The target is UPF0147 protein PYRAB16980.

Target sequence: MSDVEERINQIIQVLREQVVQDTAVPRNIRRAAEQAIEALMNKEKEPAVRAADAIAILEEISEDPNMPLHTRTIIWEVLGALEQIK

Starting nanobody, numbered sequentially rather than by an antibody scheme: QVQLQESGGGLVQPGGSLRLSCAASGFTLSTYSMSWVRQAPGEGREWVSSISSILGFTYYADSVKGRFTIARDNVKNTLYLLMDSLKSDDTAVYYCARTEGGRRIGDPDYWGQGTQVTVSS

A model of the two together, with the target as the first chain:
Amino acid sequence: MSDVEERINQIIQVLREQVVQDTAVPRNIRRAAEQAIEALMNKEKEPAVRAADAIAILEEISEDPNMPLHTRTIIWEVLGALEQIK
Amino acid sequence: QVQLQESGGGLVQPGGSLRLSCAASGFTLSTYSMSWVRQAPGEGREWVSSISSILGFTYYADSVKGRFTIARDNVKNTLYLLMDSLKSDDTAVYYCARTEGGRRIGDPDYWGQGTQVTVSS
């Protein structure tokens, strides 16, 4: 199993469990996390393309002032991790 | 009170190995992103390695990739930097640094006192 696919799977799990399923997170942010997960799961594309697609989605909400502090930390960690996927 | 205390530095020959430790007190180390930063004499600080809080992912500067390993021990509340294949260019004071939650990685809010690593033939 490649380290890249393992990292993508861990990112998906964190987004699902800590953002999508957290009802304290505003709906637009939960929706963006769902869309990012869908992009990351698209095995028809290369990992770098999947990561770039997810980055584009998450960057649109990354500075949303309604984002809870814990959620912002998650999103920024995820963005940083995705940027390292070639 | 938040404290970071580095140790494990010393004098080593090129090609040698060292393990640096950073004992954290006053906070739970695993809830923050943690970094190693070094400063050679007369130069600015250079980021070396980080471990992220939530994902636990490790990151390395190109200059140390494949030679250094960052790790944390949550039971001992201690951050480590395992340094192999040391070169003279690795000579520096090594600092442990903490990044406050909700900030981008590389924006530390607390620093240790540093530990000296000297690589010389």

Every structure and every effect on binding below is a computed prediction, not a measurement.

## Mutant 1: Y59F

Problem: Is Y59F, in CDR2, a gain, a loss or neutral for binding?

Solution: A predicted loss, so the starting design remains the parent. The binder's Tyr59 rests against target Gln84. Phenylalanine keeps that contact and adds target Ala81, but binder Ile54 and Leu55 lose their packing against target Glu77 and Ile11, respectively. Removing the hydroxyl may subtly change how the loop sits.

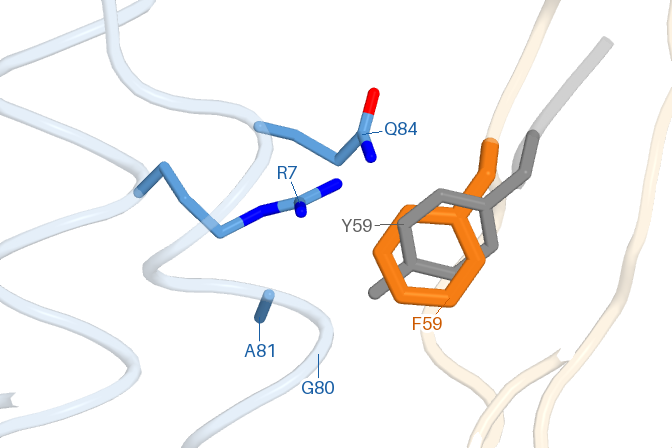
Y59F, with the old side chain in gray, the new one in orange, and target Arg7, Gly80, Ala81 and Gln84 in blue. Here and below, any dashes link polar atoms that lie close in one sampled model; the text goes by what most predictions agree on, which may be fewer bonds.

## Mutant 2: E100P

Problem: A colleague thinks E100P, in CDR3, binds more poorly than the parent. Is that true?

Solution: No, predicted binding is comparable, and the parent stays. Neither glutamate nor proline makes a lasting contact with the target from this position.

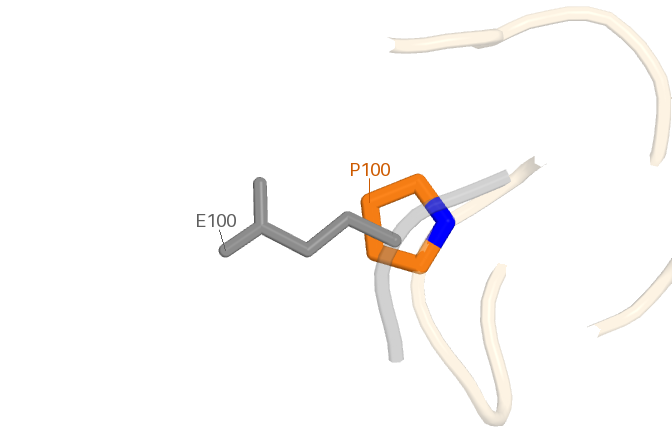
E100P, with the old binder laid onto the new pose and no target residue close enough to draw.

## Mutant 3: L55F

Problem: What's the call on L55F in CDR2: keep, cut or indifferent?

Solution: Cut; modelled binding worsens. The binder's Leu55 lies against target Ile11, Val14 and Glu77, and its backbone hydrogen-bonds to that glutamate. Phenylalanine retains all this and also reaches target Gln10 and Val78. The contacts don't explain the loss, though the ring may be an awkward fit.

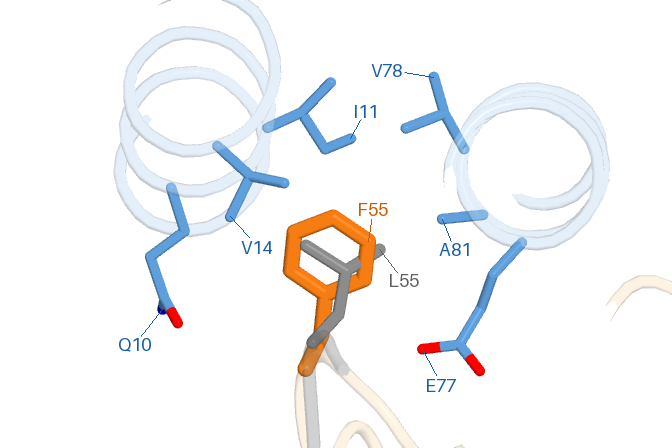
L55F beside target Gln10, Ile11, Val14, Glu77, Val78 and Ala81.

## Mutant 4: F57Y

Problem: Should I worry that F57Y, in CDR2, might wreck binding?

Solution: Yes, binding is predicted to worsen sharply, and the mutation is dropped. The binder's Phe57 covers target Arg7, Gln10, Ile11 and Ala81. With tyrosine, the nanobody cannot be placed reliably, so its contacts are unknown. A polar hydroxyl may be costly to bury in this partly greasy patch.

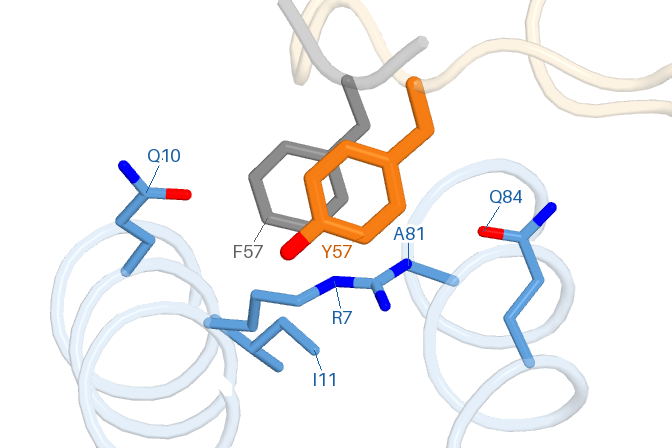
F57Y with target Arg7, Gln10, Ile11, Ala81 and Gln84.

## Mutant 5: G101L

Problem: How would you label G101L, in CDR3: gain, loss or neutral?

Solution: A large predicted gain, and this mutant becomes the parent. The binder's Gly101 only grazes target Thr73, whereas leucine reaches target Leu69. Binder Ser33, in CDR1, also gains a hydrogen bond to target Glu77. Pairing the leucines probably buries hydrophobic surface and helps anchor CDR3.

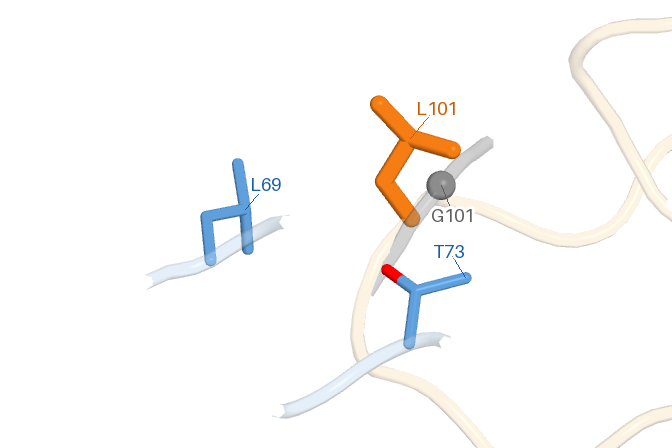
G101L beside target Leu69 and Thr73.

## Mutant 6: E100G

Problem: My colleague expects E100G to weaken binding relative to the new parent. Do you agree?

Solution: No, it is predicted to bind more strongly, so E100G joins G101L in the parent. Neither the old residue nor the new one holds on to the target, so contacts offer no explanation. Glycine's flexibility may help the loop settle.

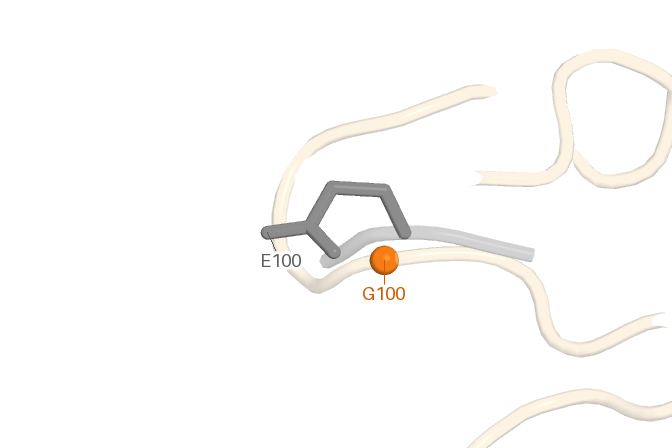
E100G, with no target residue near enough to be shown.

## Mutant 7: R104I

Problem: Keep, cut or indifferent: where does R104I, in CDR3, fall?

Solution: Cut; computed binding is far worse. In the parent, binder Arg104 leans on target Trp76 and forms a salt bridge with target Glu83. Isoleucine trades these for target Gly80 and Ala81. The binder also loses Ser33's hydrogen bond and some packing by Ile54 and Tyr59. A short, neutral side chain apparently cannot replace arginine's reach and charge.

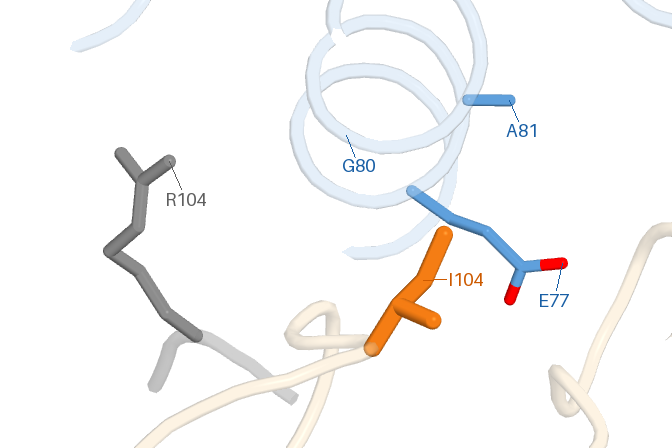
R104I near target Glu77, Gly80 and Ala81, with the old binder overlaid on the new pose.

## Mutant 8: F57H

Problem: I'm worried F57H might ruin binding. Should I be?

Solution: Yes, a steep drop is predicted, so Phe57 stays. Histidine hydrogen-bonds to target Gln10 but gives up phenylalanine's broad packing. The pose shifts, and binder Ile54 and Leu55 lose touch with target Val14 and Ile11, respectively. Together with F57Y, this suggests the site prefers a nonpolar ring.

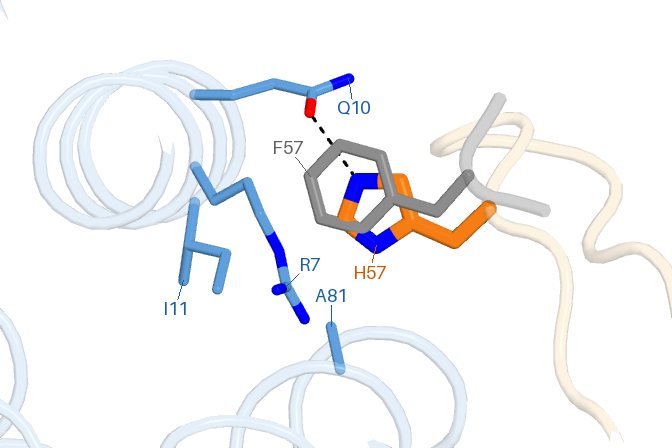
F57H with target Arg7, Gln10, Ile11 and Ala81.

## Mutant 9: I54L

Problem: Does I54L, in CDR2, count as a gain, a loss or neutral?

Solution: A large predicted loss, and the parent is unchanged. The binder's Ile54 nestles against target Val14, Thr73, Ile74 and Glu77, and leucine keeps only Ile74 and Glu77. Binder Ser52 and Leu55 also stop packing against that glutamate, although binder Ile105 now meets it. Since leucine and isoleucine are isomers, the position of the branch probably matters.

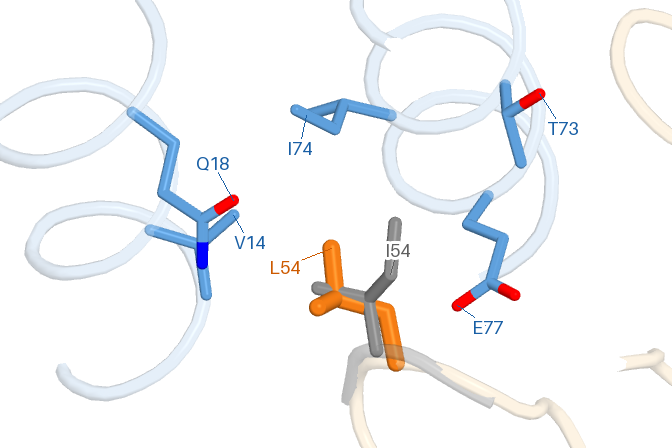
I54L among target Val14, Gln18, Thr73, Ile74 and Glu77.

## Mutant 10: S52L

Problem: Is S52L, in CDR2, a poorer binder than the parent, as my colleague suspects?

Solution: No, modelled binding is about the same, and the mutation is not adopted. The binder's Ser52 touches and hydrogen-bonds to target Glu77. Leucine keeps the contact without the bond, while binder Arg104 gains a salt bridge to target Glu63. The hydrogen bond seems dispensable, or at least replaceable.

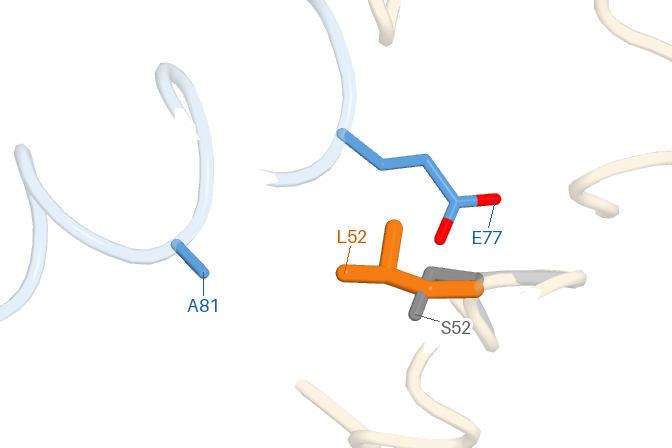
S52L beside target Glu77 and Ala81.

## Mutant 11: R104F

Problem: Would you keep R104F, cut it or call it indifferent?

Solution: Cut it; predicted binding falls a long way. Phenylalanine loses arginine's hold on target Trp76 and merely brushes target Glu83. Binder Arg103 steps in, bridging to target Glu59 and Glu83 and touching Leu79. That apparently cannot compensate, as binder Ser33, Tyr59 and Leu101 also let go of target Glu77, Ala81 and Leu69, respectively.

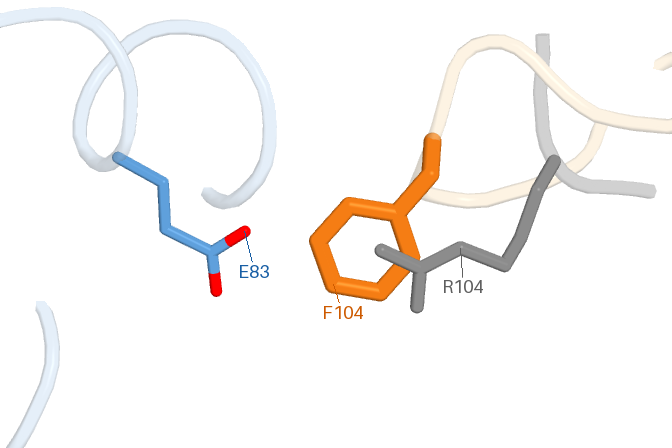
R104F near target Glu83, with the old binder laid onto the new pose.

## Mutant 12: S52D

Problem: Is there reason to fear that S52D hurts binding?

Solution: Yes, binding is expected to worsen, so the parent stands. Aspartate still touches target Glu77, but it replaces serine's hydrogen bond with a negative charge next to another negative charge. Repulsion is the likely cost.

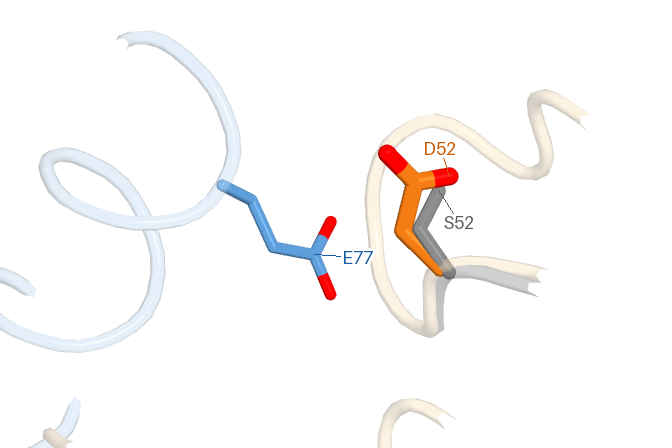
S52D beside target Glu77.

## Mutant 13: S52K

Problem: Gain, loss or neutral: which describes S52K?

Solution: A large predicted loss, and it is discarded. Lysine touches target Glu77 but forms no salt bridge to replace serine's hydrogen bond. Binder Ser33 also loses its bond to that glutamate, and binder Tyr59 leaves target Ala81. An opposite charge probably helps only when geometry lets it pair up.

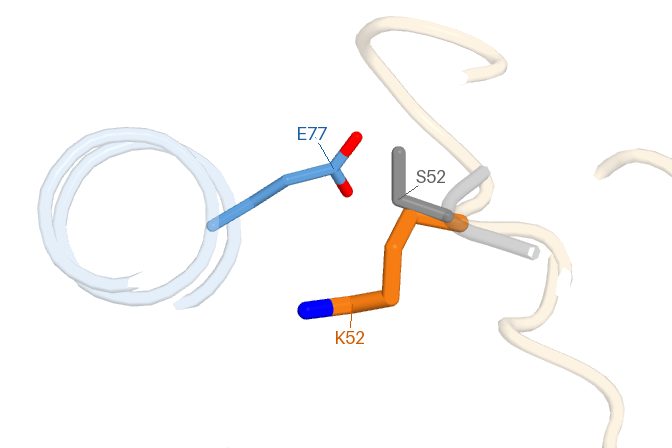
S52K next to target Glu77.

## Mutant 14: I54R

Problem: My colleague says I54R binds more poorly than the parent. What is your opinion?

Solution: The prediction backs your colleague by a wide margin, so Ile54 stays. Arginine preserves the contacts with target Thr73, Ile74 and Glu77 but loses target Val14. A long, charged side chain is probably a poor match for this largely nonpolar spot.

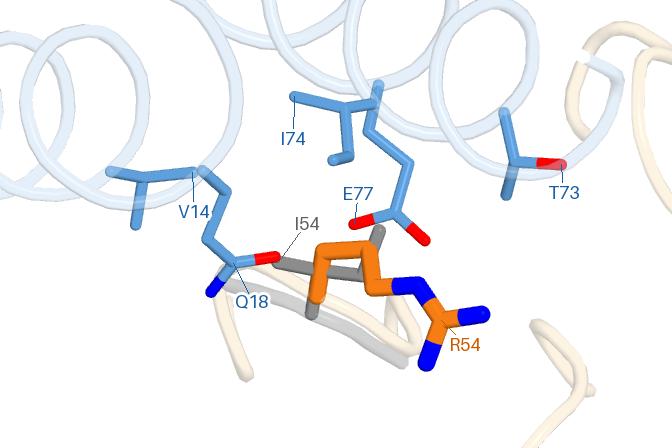
I54R among target Val14, Gln18, Thr73, Ile74 and Glu77.

## Mutant 15: S52T

Problem: What's your verdict on S52T: keep, cut or indifferent?

Solution: Indifferent; computed binding is flat, and the parent keeps serine. Threonine also has a hydroxyl, and it makes the same hydrogen bond and packing with target Glu77. Its extra methyl finds no new partner.

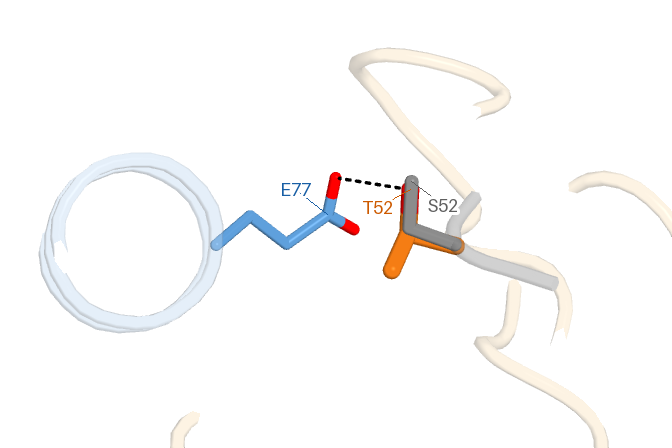
S52T with target Glu77.

## Mutant 16: S52Y

Problem: I'm worried S52Y might wreck binding. Should I be?

Solution: No, it is predicted to enhance binding, and this mutant becomes the parent. Tyrosine gives up serine's hydrogen bond but lies across target Glu77, Gly80 and Ala81. Binder Tyr59 now touches and hydrogen-bonds to target Arg7, and binder Ile105 meets target Glu77. The small glycine and alanine probably leave a flat stretch of helix that suits a ring.

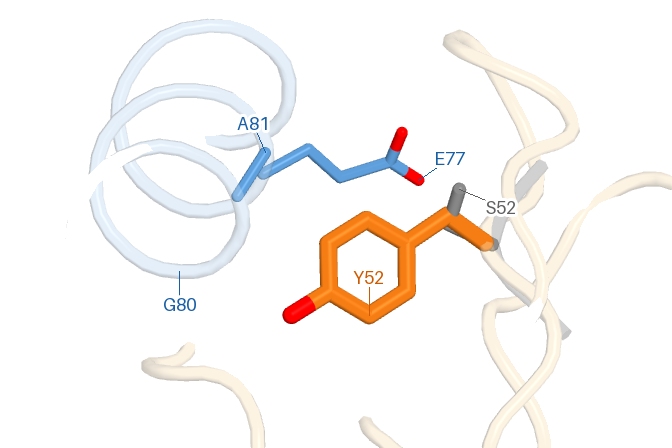
S52Y with target Glu77, Gly80 and Ala81.

## Mutant 17: L55D

Problem: Should L55D be labelled a gain, a loss or neutral?

Solution: A large predicted loss, so Leu55 stays. In this parent, the leucine contacts target Ile11, Val14, Glu77 and Val78, with a backbone hydrogen bond to Glu77. Aspartate sustains none of this, and binder Ile54 loses target Thr73. A carboxylate presumably prefers water to a greasy surface edged by another acid.

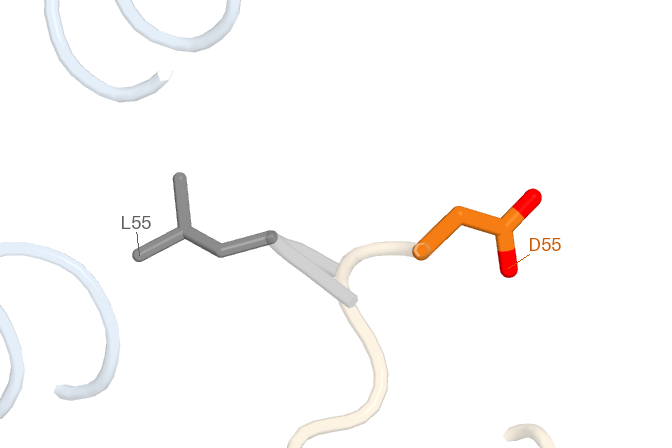
L55D, with the old binder overlaid on the new pose and no target residue close enough to draw.

## Mutant 18: I54L alongside Tyr52

Problem: With Tyr52 now in the parent, my colleague thinks I54L will weaken binding. Is that so?

Solution: Yes, predicted binding is worse, and isoleucine is retained. This time both side chains touch target Thr73, Ile74 and Glu77. However, binder Leu55 loses target Val78, even as binder Arg104 gains a salt bridge to target Glu83. As before, leucine's shape seems to disturb the packing next door.

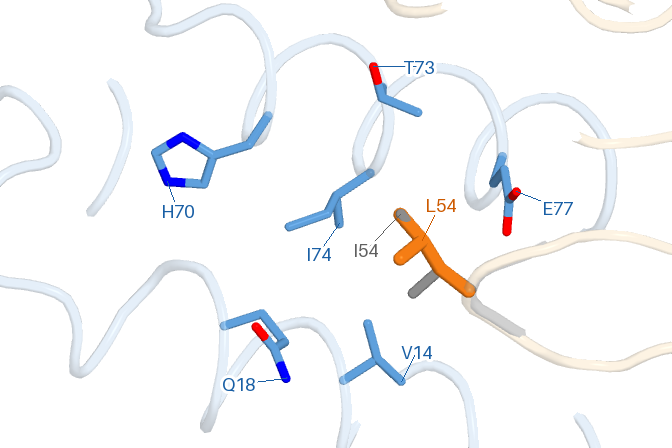
I54L with target Val14, Gln18, His70, Thr73, Ile74 and Glu77.

## What this target wants

The best design is mutant 16, which carries S52Y, E100G and G101L and is predicted to bind far better than the starting nanobody.

Final sequence: QVQLQESGGGLVQPGGSLRLSCAASGFTLSTYSMSWVRQAPGEGREWVSSIYSILGFTYYADSVKGRFTIARDNVKNTLYLLMDSLKSDDTAVYYCARTGLGRRIGDPDYWGQGTQVTVSS

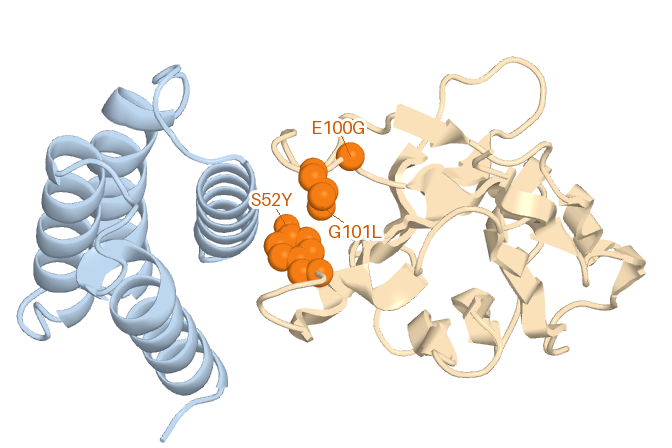
The final complex, with the target in pale blue, the binder in pale orange, and S52Y, E100G and G101L as orange spheres.

The predictions favor a binder that surrounds target Glu77 with hydrogen bonds and covers the neighbouring helices with well-fitted side chains. The bonds come from binder Ser33, Ser53 and the backbone of residues 53 to 55.

In CDR2, the favored packing comes from beta-branched Ile54, aliphatic Leu55 and the nonpolar ring of Phe57, with tyrosine preferred to phenylalanine at 59. Binder position 52 tolerates serine, threonine and leucine, but does best with a tyrosine over target Gly80 and Ala81.

In CDR3, the predictions favor leucine at 101 against target Leu69, glycine at 100, and arginine at 104 against target Trp76. That arginine's salt bridge to target Glu83 is absent from the final design, so it is probably not essential.

The changes to avoid are a charge at binder positions 52, 54 or 55, a more polar ring at 57, and a hydrophobic replacement at 104. Even leucine at 54 or phenylalanine at 55 lowers predicted binding, which suggests that shape matters here as well as greasiness.